A tryptophan on one of the target's helices marks the site, with hydrophobic neighbours, a basic loop and a stretch of acidic residues around it. The target is a DUF1844 domain-containing protein from a Marinimicrobia bacterium, and the binder is an antibody Fv. All structures and effects on binding are computed predictions, not measurements.

Target sequence: MTLQSGLTEDQLFDQLISSIVHTAWLALGRMKHPHTGKVETNLKQAAITIDMLDMLYKRLDRSLKPEEDAYLSSLLGELKDTYEEEIRRQSSGNSSDAPEANA

Starting design: VH: QVQLVQSGAEVKKPGSSVKVSCKASGGIFGYYAISWVRQAPGQGLEWMGGIIMTEGTTNYAQKFQGRVTITADESTSTAYMELSSLRSEDTAVYYCARLDLFLRNPQFWGQGTLVTVSS VL: DIVMTQSPDSLAVSLGERATINCKSSQSVYDSIWKKFFLAWYQQKPGQPPKLLIYWASRRASGVPDRFSGSGSGTDFTLTISSLQAEDVAVYYCQQLVDEPYTFGQGTKVEIK

The predicted pose of the binder on its target:
Amino acid sequence: MTLQSGLTEDQLFDQLISSIVHTAWLALGRMKHPHTGKVETNLKQAAITIDMLDMLYKRLDRSLKPEEDAYLSSLLGELKDTYEEEIRRQSSGNSSDAPEANA
Amino acid sequence: QVQLVQSGAEVKKPGSSVKVSCKASGGIFGYYAISWVRQAPGQGLEWMGGIIMTEGTTNYAQKFQGRVTITADESTSTAYMELSSLRSEDTAVYYCARLDLFLRNPQFWGQGTLVTVSS
Amino acid sequence: DIVMTQSPDSLAVSLGERATINCKSSQSVYDSIWKKFFLAWYQQKPGQPPKLLIYWASRRASGVPDRFSGSGSGTDFTLTISSLQAEDVAVYYCQQLVDEPYTFGQGTKVEIK
Repeated sequence: MTLQSGLTEDQLFDQLISSIVHTAWLALGRMKHPHTGKVETNLKQAAITIDMLDMLYKRLDRSLKPEEDAYLSSLLGELKDTYEEEIRRQSSGNSSDAPEANA
Repeated sequence: QVQLVQSGAEVKKPGSSVKVSCKASGGIFGYYAISWVRQAPGQGLEWMGGIIMTEGTTNYAQKFQGRVTITADESTSTAYMELSSLRSEDTAVYYCARLDLFLRNPQFWGQGTLVTVSS
Repeated sequence: DIVMTQSPDSLAVSLGERATINCKSSQSVYDSIWKKFFLAWYQQKPGQPPKLLIYWASRRASGVPDRFSGSGSGTDFTLTISSLQAEDVAVYYCQQLVDEPYTFGQGTKVEIK
């Protein structure tokens, strides 16, 4: 039995993954922190959090349902791409918005 | 593969209501909303509203405010759209789509439910 | 509500040629926190649900051929099919996903000339 009656293993897994993903987006400066309302970038924390998610994906590779695999692989790709964007942003000396949609 | 499976086609009289279901097969996970989009015959796509599955938070296009009710049963991964006071111009295919709330990329769509309103 | 206007309403293009579809929004579709343009493109064939082609204005969805590309910024966006194939005959829609209600363009029908 679980301490939280009525949650399945699938629901628990979903909550775990969503929490890690939420933490990654917060650290990338793509979401407001719920308590402060502030947007803050912490690239060291973002890298650690994305690496944790990547490690889980790799360890669970053969245990993932097809839809879980597709979601995680796609989301990891987007998180890593966003991390690289922020690295480039800091390297260029531009710390604020430079909006563009590339072709 | 994730599929959104909708309830079957309906024929309704003016003034009645219709309730369409949308179930995520395969037990999908993630932080998402179910959006409802309709398409009248020969016409474009029209966003009606959506619901955040884990929170139950709804939002509706003003055109449908007061006539549409979107609900969810998280335990069965099923969303419902009920449209009341049906008129002939409500004849359309009604789609559900999954909107990932981190990316806002609605990749998964239901097969559509034809609702025909005729006397 | 953000109004999405597509042009042209219909387009005939020879096989292997470039097709270009434009989408204009009445307001910016940029989210300054996400630092993305929340603009999507869809392909819809008769009797089928829409299929996502492009999100964030320029990011191809998984499994979408390289001949589809998106570009633009602010309020002006373009879907380009670099070499039209027979299977690309469809209606194409843009949608903004920055502010609810998440409105669509009116659609552009693409045919083979």

Binder residues are marked HC (heavy chain) or LC (light chain) and numbered sequentially along each chain; target residues have no prefix. At the start, HC F102, HC L103 and LC W34 surround the tryptophan, W25. Each trial edits the incumbent, the best design so far, and its edits carry forward only if it improves on that design.

## Trial 1

With HC G30A and LC Y30E in place, predicted engagement is worse than the incumbent's. HC G30 in CDR-H1 loses its backbone hydrogen bond to D14, and the CDR-L1 glutamate gives up the tyrosine's contact with P99. The binder shifts, drawing HC F29 off F13 and E68.

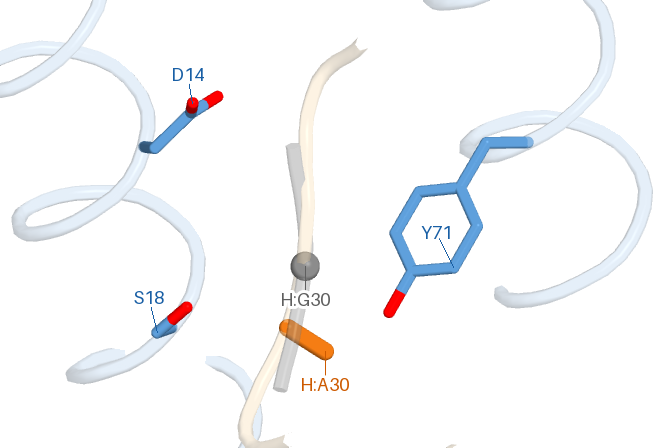
HC G30A near D14, S18 and Y71, with the old side chain gray, the new one orange and target residues blue. Only one of the repeated predictions is pictured each time, with dashes for its possible hydrogen bonds; the text counts only contacts that most of the models share.

## Trial 2

It would seem that LC I33V and LC K35T leave predicted affinity lower. In CDR-L1, the isoleucine lies against R30, M31, K32 and V39, and the lysine against R30 and R89. The shorter replacements may cover this surface poorly, but the variant cannot be placed reliably.

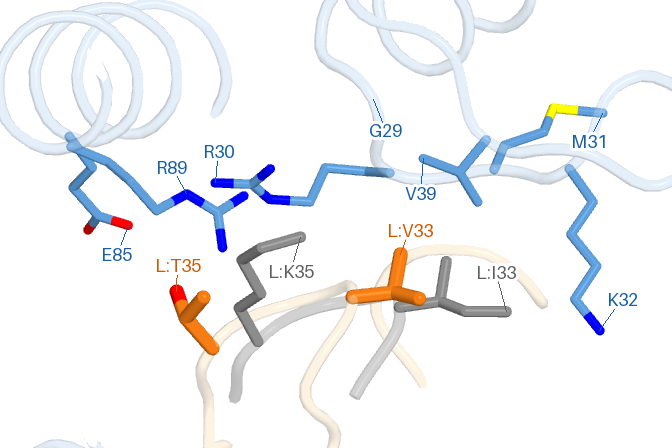
LC I33V and LC K35T beside R30, M31, K32, V39 and R89.

## Trial 3

The edits LC S32D in CDR-L1 and LC A61E in CDR-L2 leave modelled binding about as it is. The serine only grazes D97, the alanine has no lasting contact, and neither new acid finds a partner.

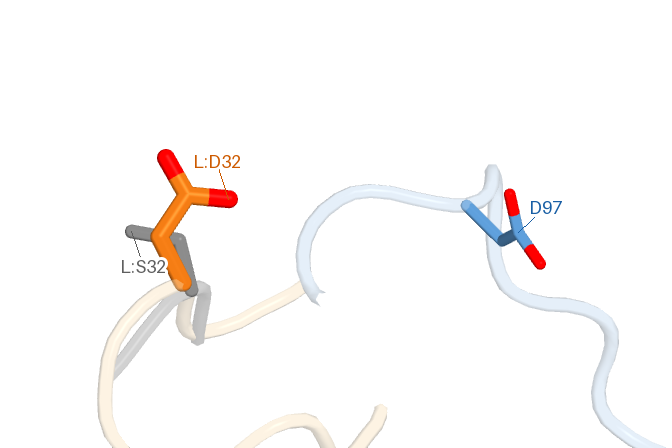
LC S32D near D97.

## Trial 4

LC K35Q and LC K36H make predicted binding weaker. The glutamine removes a positive charge beside R30 and hydrogen-bonds to R89, but the histidine forfeits a salt bridge with E85. That loss may outweigh the relief from repulsion.

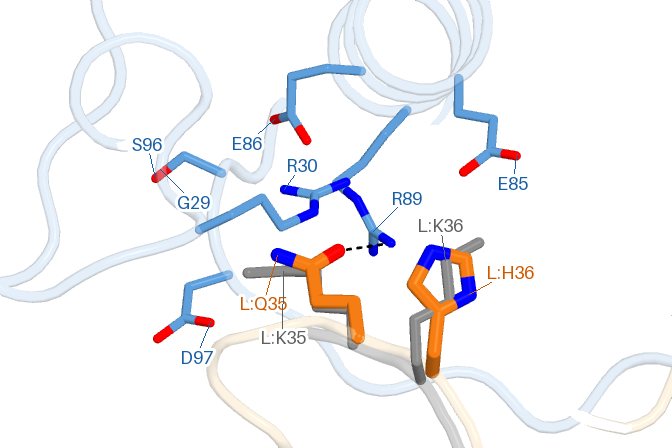
LC K35Q and LC K36H among R30, E85 and R89.

## Trial 5

With HC F102D and LC R59Y, computed engagement is far worse than the incumbent's, and no dependable complex emerges. The CDR-H3 phenylalanine had nestled among V21, H22, W25 and M31, where a charge is probably costly to bury. The CDR-L2 arginine had paired with E78, so either loss could matter.

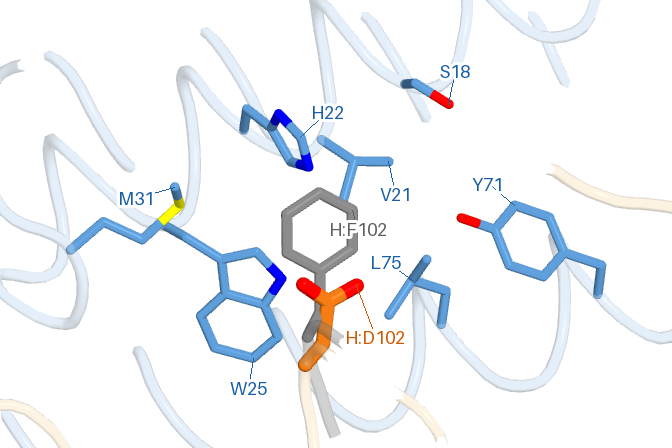
HC F102D facing V21, H22, W25 and M31.

## Trial 6

LC Y30L and LC S32E appear to leave predicted affinity about where it was. Leucine keeps the tyrosine's contact with P99, suggesting that a ring is unnecessary there. The glutamate loses only the serine's glancing contact with D97.

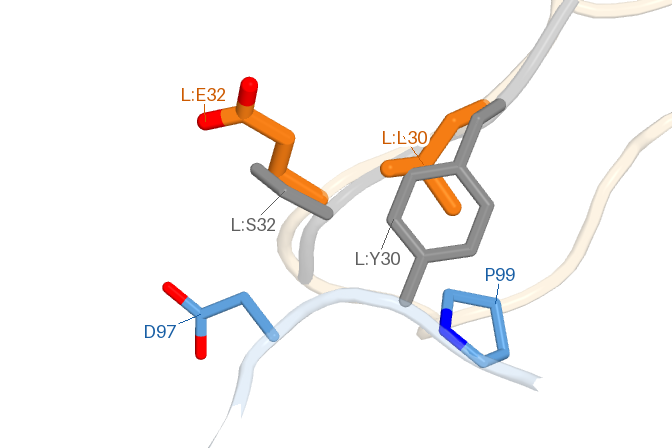
LC Y30L and LC S32E near D97 and P99.

## Trial 7

The edits HC G27N in CDR-H1 and LC I33W in CDR-L1 greatly weaken predicted binding, leaving the binder's placement uncertain. The glycine had no regular contact, whereas the isoleucine fitted against the R30 loop. Tryptophan may be too bulky there, though its effect is not isolated.

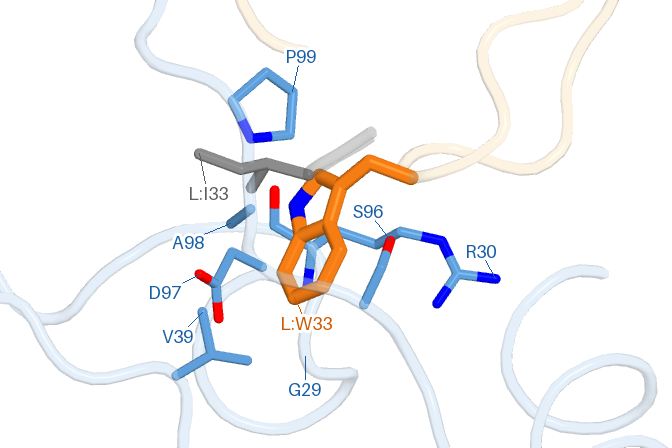
LC I33W near G29, R30 and V39.

## Trial 8

LC I33S and LC K36Y make modelled binding far weaker, with no trustworthy structure. Serine lacks the hydrophobic bulk that met M31 and V39, and tyrosine cannot replace the charge that paired with E85. Both plausibly contribute.

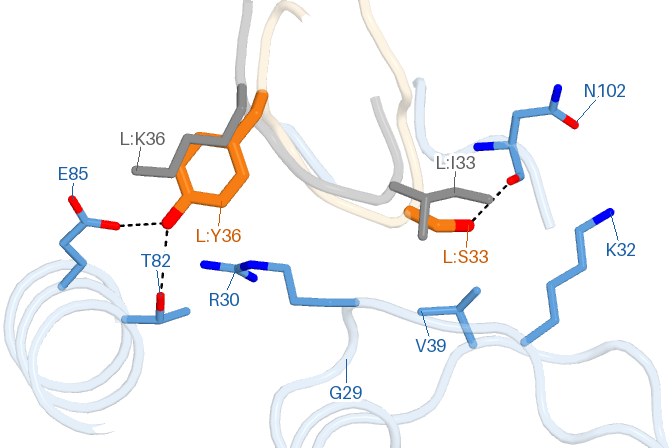
LC I33S and LC K36Y with R30, K32, V39 and E85.

## Trial 9

With HC G27K and LC F37T in place, predicted engagement roughly matches the incumbent's. The new lysine merely brushes E67 and E68, and the CDR-L1 threonine loses the ring's contacts with P99 and E100 in the target's tail. A new hydrogen bond from HC D100 to Y71 may compensate.

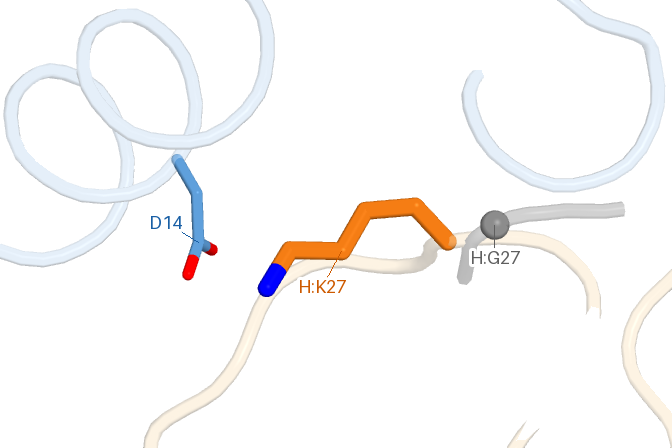
HC G27K shown with D14.

## Trial 10

It would seem that HC F29G and LC Y55N leave computed affinity about unchanged. The first removes a ring lodged among F13, D14, I17, E68 and Y71, and the second a framework hydrogen bond to E78; the E85 salt bridge also goes. HC I28 and HC D100 now engage Y71, and the HC G30 backbone moves its bond from D14 to S18, perhaps offsetting these losses.

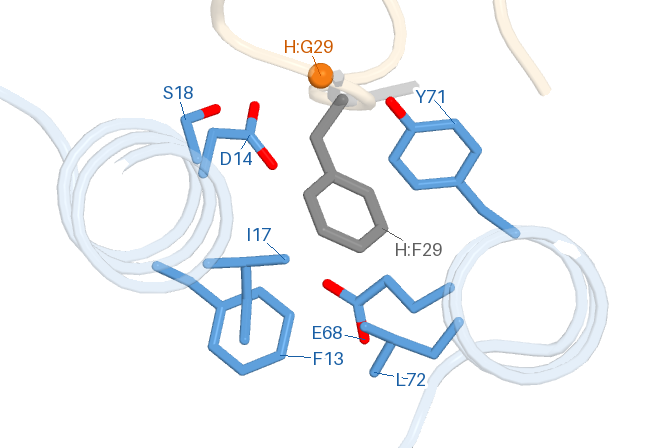
HC F29G among F13, D14, I17, E68 and Y71.

## Trial 11

The CDR-L1 edits LC Y30A and LC F37Y leave predicted binding much as it is. Both positions still meet P99, although contact with E100 lapses. Even a small nonpolar side chain seems adequate at LC 30.

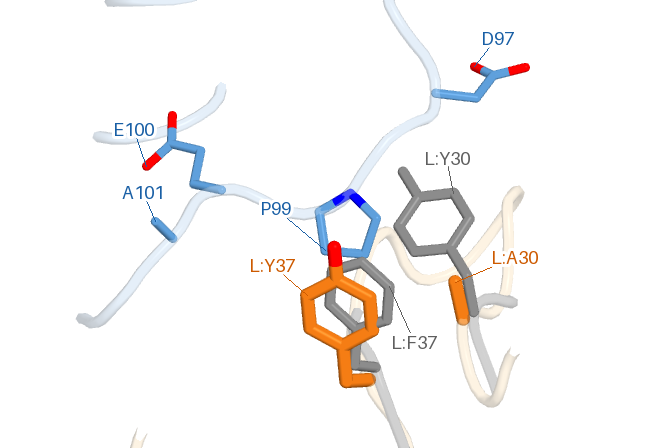
LC Y30A and LC F37Y beside D97, P99 and E100.

## Trial 12

HC F102T and LC Y30D make predicted binding far weaker, and the complex is not modelled with confidence. Threonine is probably too small to fill the phenylalanine's place beside V21 and W25, while aspartate offers P99 little nonpolar surface.

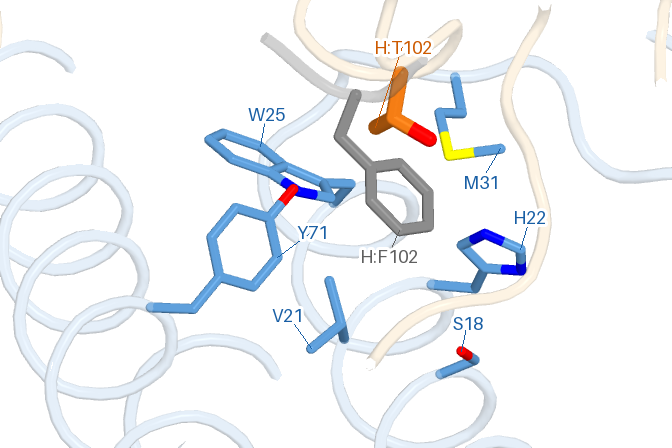
HC F102T facing V21, H22, W25 and M31.

## Trial 13

With HC G26K and LC F37H, modelled engagement is about as good as the incumbent's. The CDR-H1 lysine only skims E67, as the glycine did. Histidine exchanges packing against P99 and E100 for a hydrogen bond to the E100 backbone, again suggesting a tolerant position.

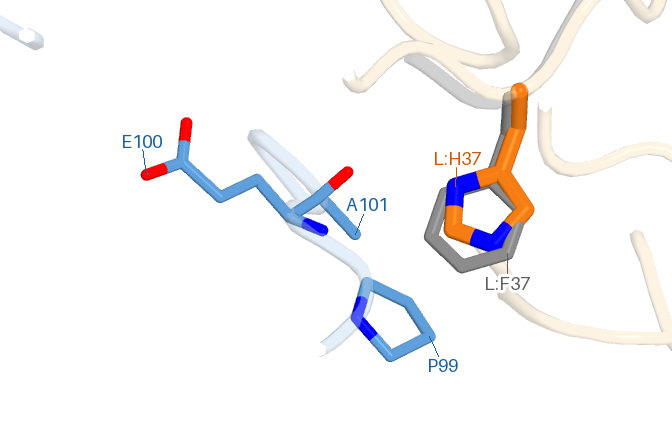
LC F37H beside P99, E100 and A101.

## Trial 14

HC D100M and LC R59Y appear to leave predicted affinity far lower, with no reliable placement. The CDR-H3 aspartate had only faint contact with Y71, though it might support its own loop. Neutral tyrosine cannot reproduce the arginine's salt bridge with E78.

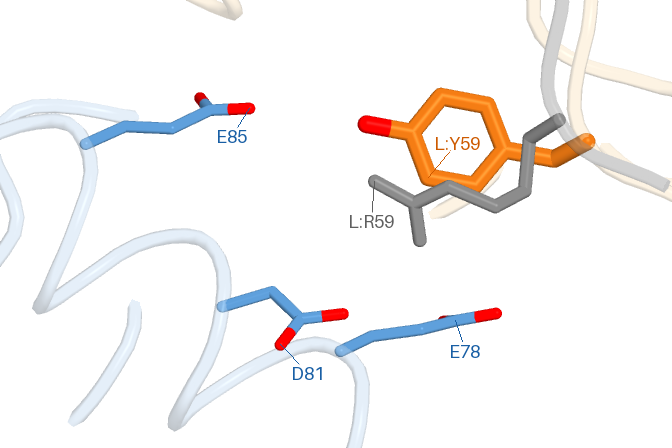
LC R59Y near E78, D81 and E85.

## Trial 15

The edits HC D100H in CDR-H3 and LC R59E in CDR-L2 sharply weaken computed binding, and the complex is again uncertain. Replacing the arginine with an acid would likely repel its former partner, E78. Because the aspartate near Y71 also changes, the two effects cannot be separated.

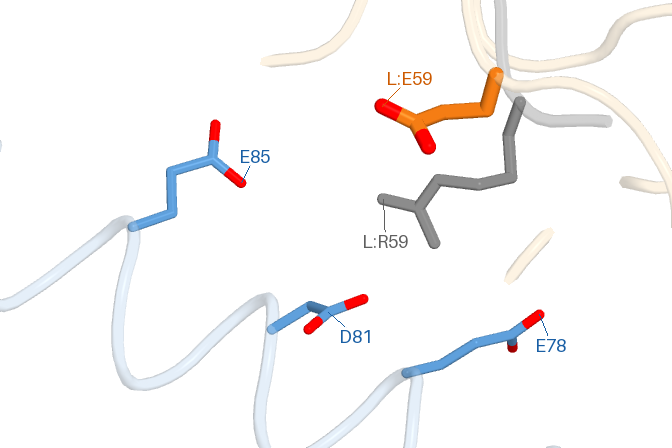
LC R59E near E78, D81 and E85.

## Trial 16

HC N105R and LC K35R make predicted binding stronger. The CDR-H3 arginine forms a salt bridge with E78, where asparagine had no lasting contact. LC R35 pairs with E86 while staying near the like charges of R30 and R89. Either new ion pair may help, and both edits enter the incumbent.

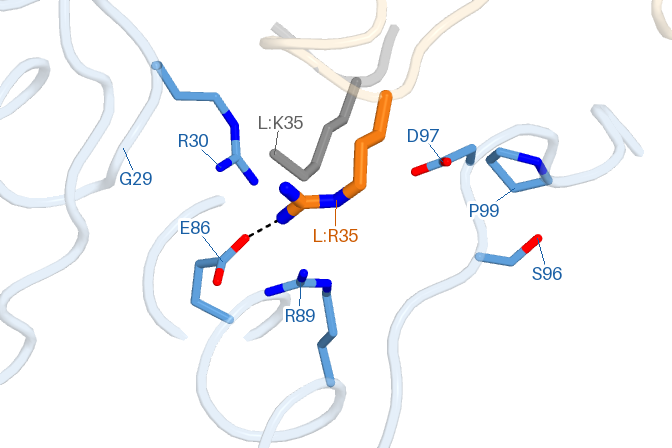
LC K35R among R30, E86 and R89.

## Trial 17

With LC W34F and LC R60L in place, predicted engagement is better than the incumbent's, and both carry forward. Phenylalanine stays against W25 and R30, and a hydrogen bond from its backbone to R30 replaces the one from the tryptophan's ring. LC 60 in CDR-L2 stays off the target.

HC F102 gains contact with S18 and HC L103 with L75, while HC R105 trades E78 for a hydrogen bond to S74 and LC R35 releases E86. Closer packing may outweigh the lost salt bridges.

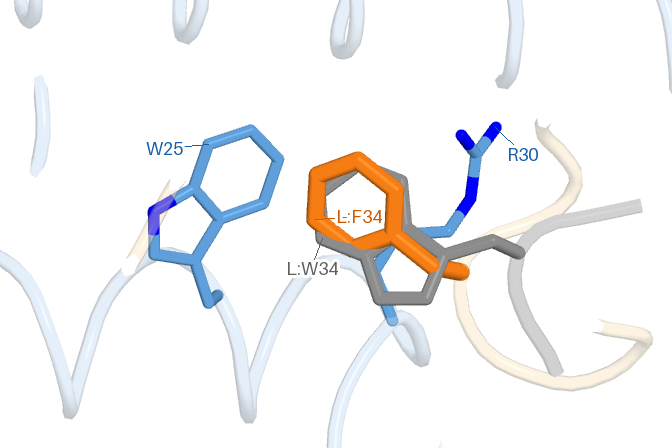
LC W34F against W25 and R30.

## Trial 18

It would seem that HC I28F and LC R35K leave predicted affinity higher, and both are kept. The CDR-H1 phenylalanine only grazes D14, as isoleucine did. The restored lysine still rests against R30 but lacks the arginine's packing with R89 and its latest salt bridge, to D97. These contacts do not explain the gain.

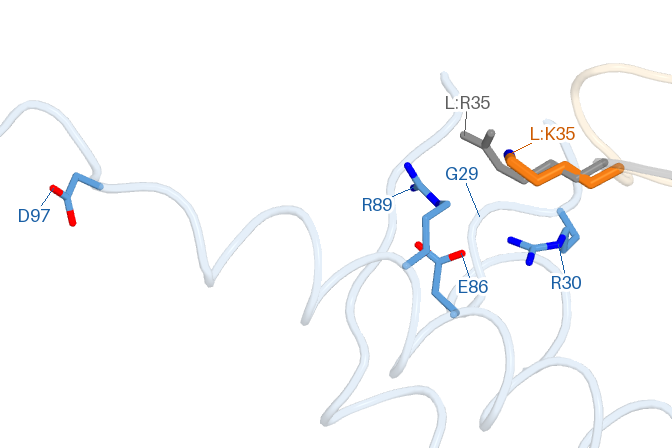
LC R35K among R30, E86, R89 and D97.

## The resulting design

The best design carries HC I28F, HC N105R, LC W34F and LC R60L. It is predicted to bind far better than the start, through a confidently modelled interface.

Final design: VH: QVQLVQSGAEVKKPGSSVKVSCKASGGFFGYYAISWVRQAPGQGLEWMGGIIMTEGTTNYAQKFQGRVTITADESTSTAYMELSSLRSEDTAVYYCARLDLFLRRPQFWGQGTLVTVSS VL: DIVMTQSPDSLAVSLGERATINCKSSQSVYDSIFKKFFLAWYQQKPGQPPKLLIYWASRLASGVPDRFSGSGSGTDFTLTISSLQAEDVAVYYCQQLVDEPYTFGQGTKVEIK

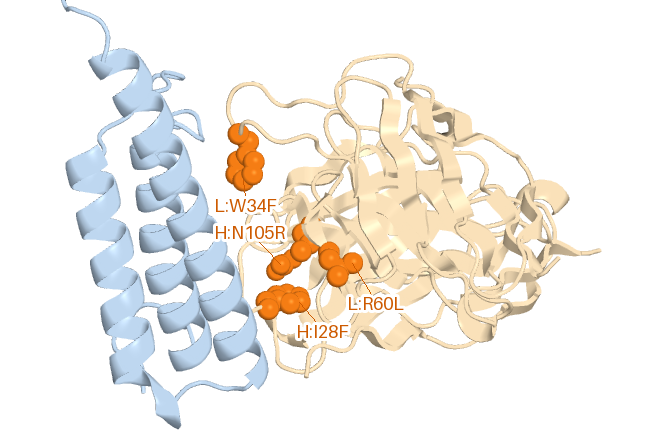
The final complex, with the target pale blue, the binder pale orange and side chains that differ from the start as orange spheres.

## What the target wants

The predictions favor a hydrophobic cluster around W25, formed by HC F102, HC L103 and LC F34, with isoleucine at LC 33 against the R30 loop. Along the acidic helix they favor positive charges and hydrogen-bond donors: LC R59 for E78, LC K36 for E85 and HC R105 near S74. HC F29 and HC G30 cover the D14 end of the site, although the ring can be lost when its neighbours rearrange.

The target's tail appears less demanding, accepting several side chains at LC 37 and nonpolar ones at LC 30. The predictions disfavor designs with small polar residues at HC 102, replacements for LC I33 or HC D100, acids at LC 30, or loss of the positive charge at LC 36 or LC 59. Since all edits came in pairs, each preference for a single position remains an inference.